# Designing a nanobody against a FeoA-like protein

The target is a ferrous iron transporter FeoA-like domain-containing protein from the Asgard group. Its site spans two helices, neighbouring strands and loops.

Target sequence: MKQLLLLIDIDENKIVLVKEISAGYKAQRFLADLGIHEGERIRVTKNDVGPVIVEVKGTRVAIGRGLAIKVKVLLEE

Starting nanobody: QVQLVESGGGSVQPGGSLRLSCVVSGYTDNNYSIGWFRQVPGKGLEWVSGISISSGTTYYADSVKGRFTISQDNAKNTVYLQMNSLKPEDTAMYYCAATDSPDPDYGVFPYWGKGTQVTVSS

This is the structural model for those sequences.
């Protein structure tokens, strides 16, 4: 059984499936407009210091760590 | 439409200084934040520094603390990155990015400039 994880905890170069976003409406809308919503696959490209940097549909997006803790994902590789 | 334009890159010797500028357009208030990121050859993109435009609070990666200073001039809609004591490992393409959040820890950075090259070599 795959365990739900937080985006903040995903190592670099991993692909994850977005399962749940527990942020408020405005933040969810903002993420969804960038393609980050339940069912979307994203690649974590940098998760070290500062914002978590991801690639979604070929576009780079940096996500602040306080928001990244509210994004639940499944690790897919 | 939010747009960001970086400038001020160039070549300097180790120990030198450069000031990068990021001119921001498309915001109607100060409820946003700016981050500086850099693409180091072979190491991918990494965060360097950030500033909340509304509060003026600044943030730095440990690798640049004490050497780089981020600041703003709201009359010119410009964020600066003063880079002192430059080292060869600071060589990178530098990008500014913006988020609609006054707290960059709770923001998503979808708006990016085209970058300005900084090269530090003897």
């Amino acid at each position: 059984m795959k365990q739900l994880l937080l985006l903040i905890d995903i190592d670099e170069n991993k692909i994850v499936l977005v399962k749940e976003i527990s942020a408020g409406y405005k933040a969810q809308r903002f993420l969804a407009d960038l393609g980050i919503h339940e069912g979307e696959r994203i690649r974590v490209t940098k998760n070290d210091v500062g914002p978590v940097i991801v690639e979604v549909k070929g576009t780079r997006v940096a996500i602040g760590r306080g928001l990244a803790i509210k994004v639940k994902v499944l690790l897919e590789e | 439409q939010v747009q960001l334009v970086e400038s001020g890159g160039g070549s300097v010797q180790p120990g030198g200084s450069l000031r990068l500028s990021c001119v921001v357009s498309g915001y109607t208030d100060n409820n946003y934040s700016i981050g500086w990121f850099r693409q180091v050859p072979g190491k991918g993109l990494e965060w360097v520094s950030g500033i909340s435009i509304s509060s003026g609070t600044t943030y730095y990666a440990d690798s640049v603390k004490g050497r780089f200073t981020i600041s703003q001039d709201n009359a010119k809609n410009t964020v600066y990155l003063q880079m002192n004591s430059l080292k060869p490992e600071d060589t990178a393409m530098y990008y500014c990015a913006a988020t609609d959040s006054p707290d960059p820890d709770y923001g998503v950075f979808p708006y990016w400039g085209k970058g300005t090259q900084v090269t530090v070599s003897s």

None of these binders has been made or assayed; all structures and outcomes are computed. Numbering is sequential along each chain, not by an antibody scheme.

The nanobody's framework residues F37, L45, W47 and W112 lie against the target's strands and its V49–P51 loop, while CDR3 reaches the helices. Each design changes CDR3 in the running best, initially the starting nanobody.

## CDR3 along the helices

Design 1. Consider D105S with V108W. D105 makes backbone hydrogen bonds with target R65, G66 and L67; V108 touches target F30, L31, L34 and I63. Do the changes raise, lower or preserve predicted binding?

Result: They lower it, and no reliable pose emerges. Tryptophan may overfill the hydrophobic pocket, though the serine could contribute.

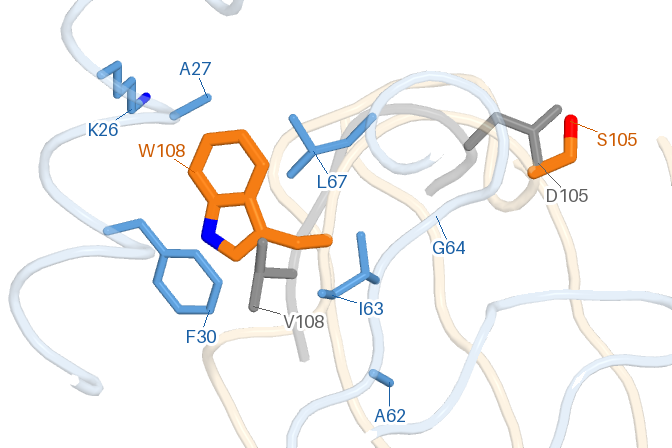
V108W and D105S near target F30, I63 and L67, with old side chains gray, new ones orange and target residues blue. Only one of the repeated predictions is pictured each time, with dashes for its possible hydrogen bonds; the discussion ignores those that don't recur across predictions.

Design 2. G107 bonds backbone to backbone with target G64, and V108 occupies the pocket. Does G107L with V108D retain less predicted affinity than the running best?

Result: Yes, it retains less, and its placement is uncertain. Burying aspartate among hydrophobic residues is a plausible cost.

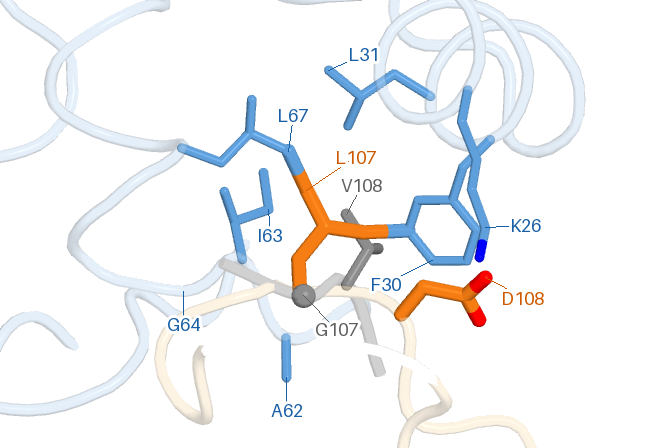
V108D and G107L near target F30, L31 and G64.

Design 3. D100 touches target F30, G107 bonds to G64, V108 sits in the pocket, and F109 lies on target P51 and A62, bonding to A62's backbone. What is the expected outcome of D100V, G107F, V108P and F109W?

Result: Probably much improved binding, and this becomes the running best. V100 adds target K26, F107 adds K26 and A27, P108 trades I63 for L67, and W109 keeps its predecessor's contacts. In the framework, Q39 and L45 gain target R60, and E46 forms a salt bridge with target K46. P110 loses target L34, and W112 loses R60. Broader hydrophobic coverage and a stiffer loop may help, but no single change can be credited.

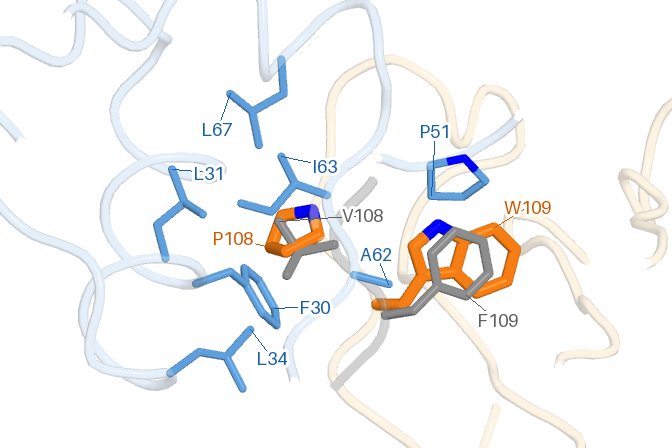
V108P and F109W near target F30, L34, P51 and A62.

Design 4. F107 rests on target K26 and A27 and bonds to G64. Is F107Y worth pursuing for predicted binding?

Result: Not on this evidence; it is about unchanged, so F107 stays. Tyrosine makes the same contacts, suggesting that its hydroxyl adds little.

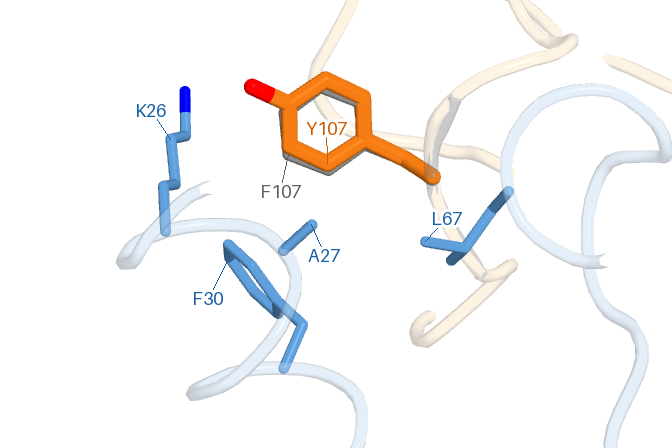
F107Y near target K26, A27 and F30.

Design 5. Consider V100D, D105G, Y106F and W109F. V100 touches target K26 and F30, D105 bonds to R65–L67, Y106 touches G66, and W109 covers P51 and A62. Which way does predicted binding move?

Result: Sharply down, with no dependable pose. Glycine may loosen the loop while the two reversions reduce hydrophobic coverage.

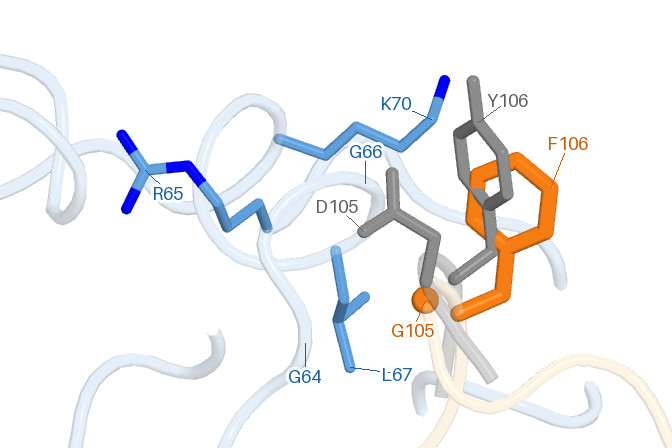
D105G and Y106F near target R65, G66 and L67.

## The G66 helix and the hydrophobic patch

Design 6. Y106 lies against target G66. Does Y106H retain less predicted affinity than the running best?

Result: Yes, it retains less. Histidine still touches G66, so the contacts leave the decline unexplained.

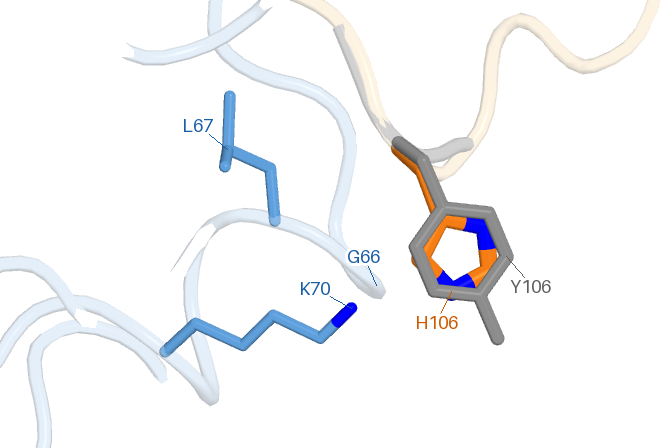
Y106H near target G66, L67 and K70.

Design 7. D105 bonds to the target backbone at R65–L67, and P108 nestles among target F30, L31, L34 and L67. What is the expected outcome of D105P with P108F?

Result: Probably greatly diminished binding, with the pose unresolved. Proline lacks a backbone NH and may distort the bonded stretch, while phenylalanine may crowd the pocket.

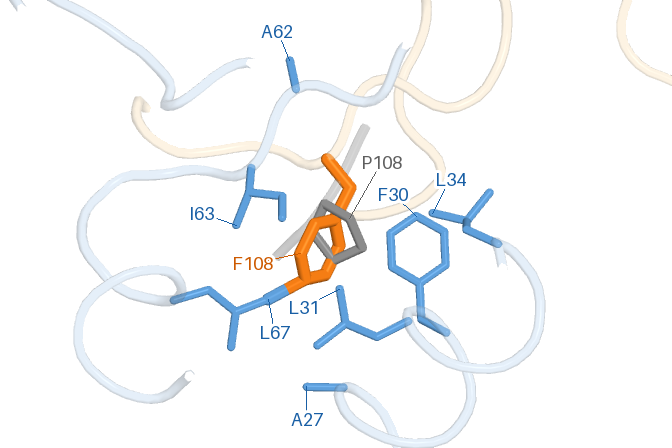
P108F near target F30, L31, L34 and L67.

Design 8. Y106 touches target G66, and P108 fills the pocket. Is Y106F with P108E worth pursuing?

Result: No, it is predicted to bind far worse and cannot be placed reliably. A buried charge is the likelier problem, though neither change is tried alone.

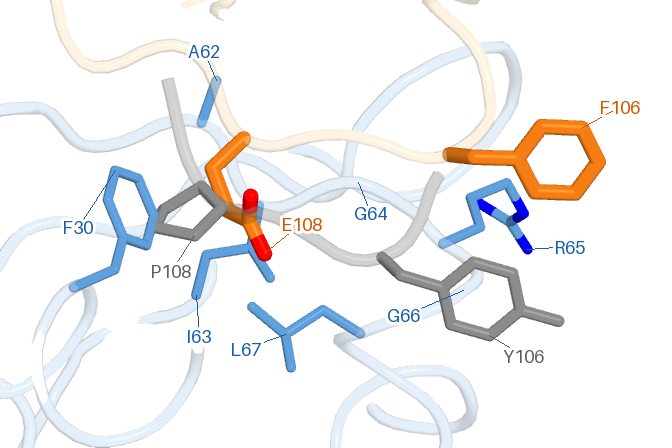
P108E and Y106F near target F30, I63 and G66.

Design 9. Consider P110W, replacing a proline that touches target F30. Does it raise, lower or preserve predicted binding?

Result: It lowers it greatly, leaving no trustworthy pose. Tryptophan may be too bulky, or the loop may need proline's constraint.

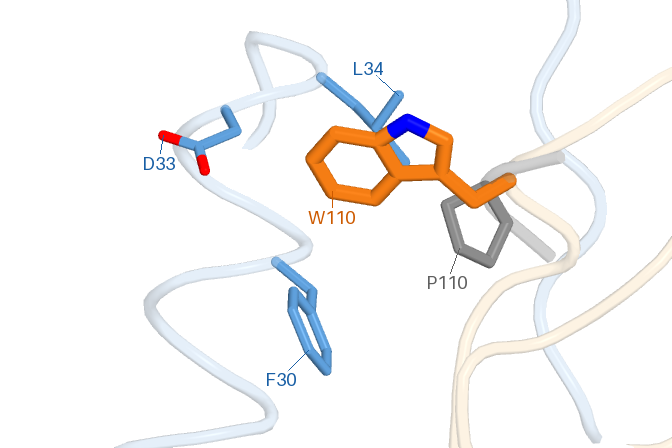
P110W near target F30, D33 and L34.

Design 10. Y106 rests on target G66. Does Y106E retain less predicted affinity than the running best?

Result: No, it holds more and becomes the running best. E106 keeps G66 and forms a salt bridge with target K70. F107 gains target F30, while D105 loses its bond to R65. Pairing an acid with the nearby lysine plausibly explains the gain.

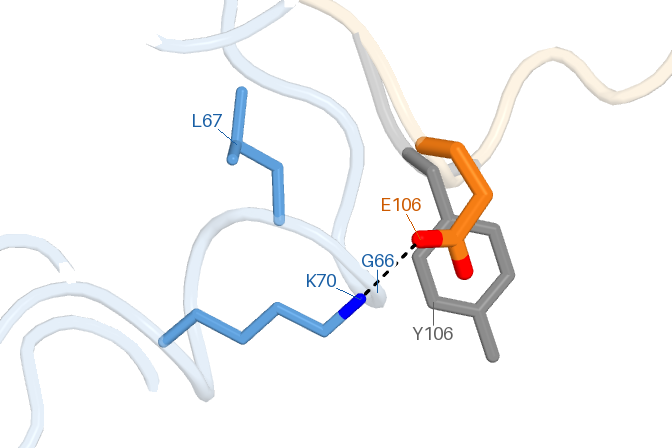
Y106E near target G66, L67 and K70.

## The K26–F30 helix face

Design 11. F107 now covers target K26, A27 and F30 and bonds to G64. What is the expected outcome of F107K?

Result: Probably much weaker binding, with no clear pose. Lysine gives up the flat ring and may repel target K26.

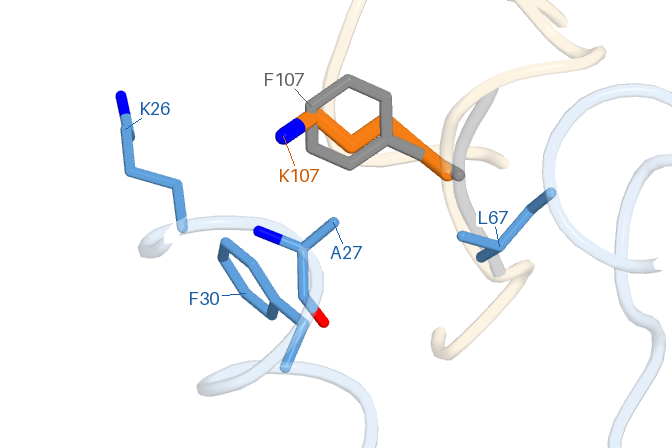
F107K near target K26, A27 and F30.

Design 12. V100 now touches only target F30, and F107 covers the helix face. Is V100W with F107W worth pursuing?

Result: No, predicted binding is far worse and the placement doubtful. Two tryptophans may compete for room around F30.

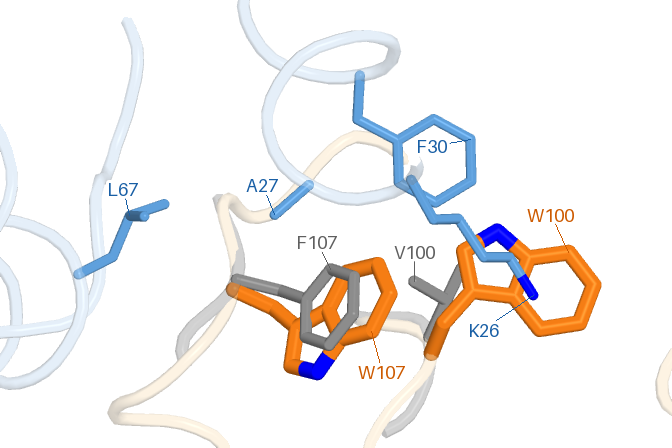
F107W and V100W near target K26, A27 and F30.

Design 13. Consider F107G, which removes the ring lying on target K26, A27 and F30. Does predicted binding rise, fall or hold?

Result: It falls steeply. The backbone bond to target G64 survives, but the side-chain contacts vanish and P108 loses target L31. The ring therefore appears to matter in its own right.

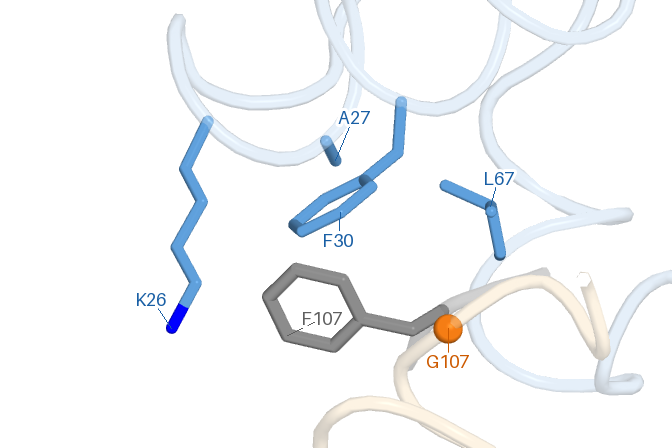
F107G near target K26, A27 and F30.

Design 14. F107 supplies both helix packing and the bond to target G64. Does F107L retain less predicted affinity than the running best?

Result: Yes, it retains less. Leucine reaches the same helix residues, but the G64 bond and E106's salt bridge to target K70 disappear. A branched side chain may seat the loop differently.

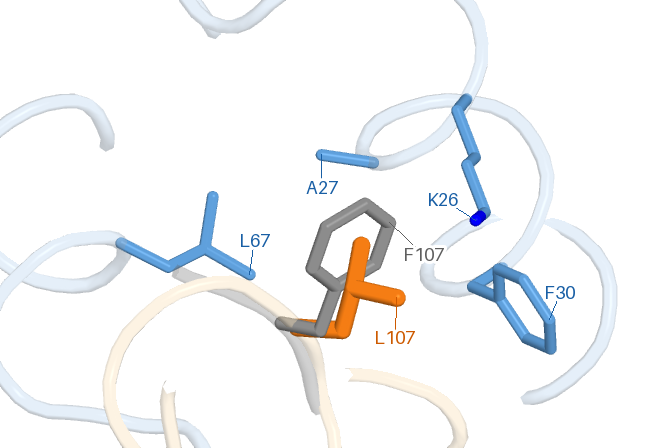
F107L near target K26, A27 and F30.

Design 15. V100 touches target F30, while F107 covers K26, A27 and F30. What is the expected outcome of V100W with F107L?

Result: Probably greatly diminished binding. W100 keeps F30 and adds a hydrogen bond to target K26 involving backbone, but the G64 bond and K70 salt bridge are again lost. The drop exceeds that of F107L alone, suggesting a cost from tryptophan that its contacts do not explain.

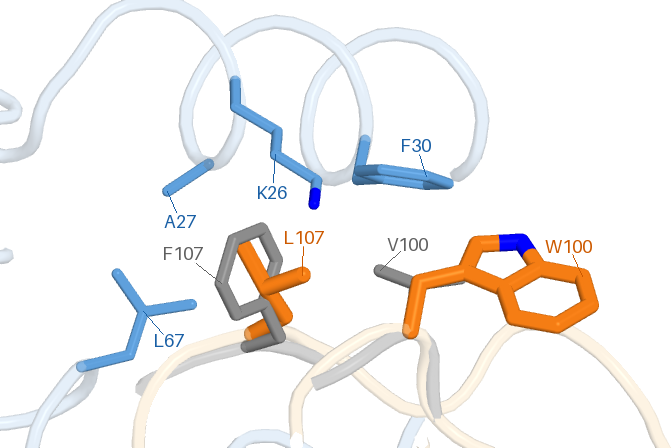
F107L and V100W near target K26, A27 and F30.

## The backbone pairing and its neighbours

Design 16. D105 bonds to the backbone of target G66 and L67; F107 covers the helix face and bonds to G64. Is D105T with F107Y worth pursuing?

Result: Yes, it is predicted to bind better and becomes the running best. Both positions keep their contacts, so the reason is unclear. F107Y was neutral earlier, which points tentatively to threonine, although that was before Y106E.

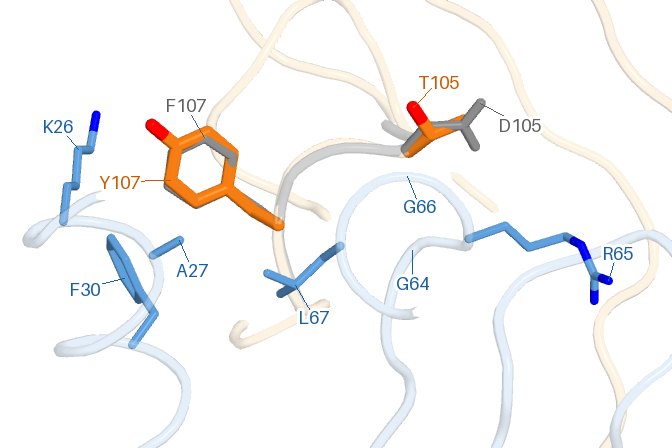
F107Y and D105T near target K26, F30, G66 and L67.

Design 17. Consider T105Y, E106K, P108F and Y111T. T105 bonds to target G66 and L67, and P108 fills the pocket. E106 now only grazes target A27 and L67, and Y111 brushes F30. What happens to predicted binding?

Result: It drops greatly, with no convincing pose. Pocket crowding or a positive charge near target K70 could be responsible, but the changes cannot be separated.

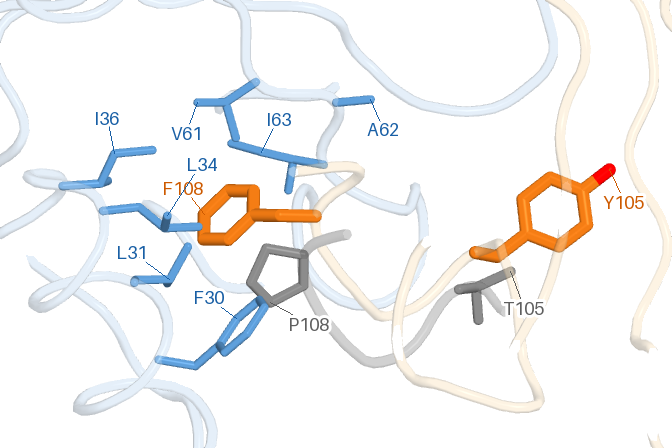
P108F and T105Y near target F30, L31, L34 and I63.

Design 18. P110 lies against target F30. Does P110T retain less predicted affinity than the running best?

Result: Yes, far less. Threonine still touches F30, but Y107 loses its bond to target G64 and framework L45 loses target R60. With both smaller and bulkier replacements faring badly, proline probably serves to shape the loop.

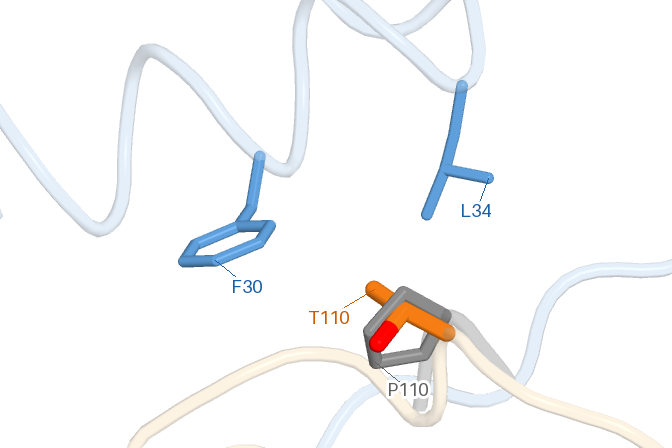
P110T near target F30 and L34.

Design 19. V100 touches target F30, T105 bonds to G66 and L67, Y107 covers the helix face, and W109 lies on P51 and A62. What is the expected outcome of V100E, T105W, Y107G and W109F?

Result: Probably much poorer binding, with the pose undetermined. Losing the ring at 107 was already costly alone, and the other changes may add to that.

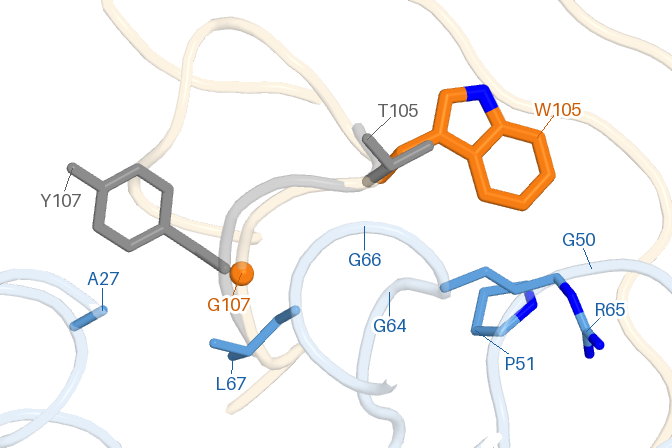
T105W and Y107G near target A27, G64, G66 and L67.

## What this target wants

The overall best is design 16, carrying D100V, D105T, Y106E, G107Y, V108P and F109W. Its modelled interface is confident, and its predicted binding is far better than the starting nanobody's.

Final sequence: QVQLVESGGGSVQPGGSLRLSCVVSGYTDNNYSIGWFRQVPGKGLEWVSGISISSGTTYYADSVKGRFTISQDNAKNTVYLQMNSLKPEDTAMYYCAATVSPDPTEYPWPYWGKGTQVTVSS

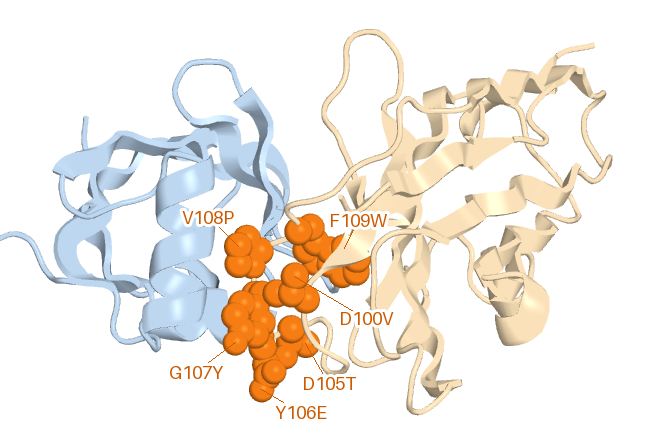
The final complex, with the target pale blue, the binder pale orange and side chains that differ from the start as orange spheres.

The predictions favor a CDR3 that covers the hydrophobic patch around target F30 while pairing with the target's backbone at A62, G64, G66 and L67. On the binder, they favor phenylalanine or tyrosine at 107, a compact proline in the pocket at 108, and proline at 110. Valine at 100, threonine at 105 and tryptophan at 109 fit well, though none is isolated as a cause. Glutamate is favored at 106, but its salt bridge to target K70 does not persist in the final model.

The framework completes the interface: F37, L45, W47 and W112 pack against the strands and loop, while Q39 and E46 pair with target R60 and K46.

The predictions argue against tryptophan at 100, lysine, glycine or leucine at 107, and replacing P110. Bulky or charged residues at 108 also look unfavorable, although they appear only alongside other changes.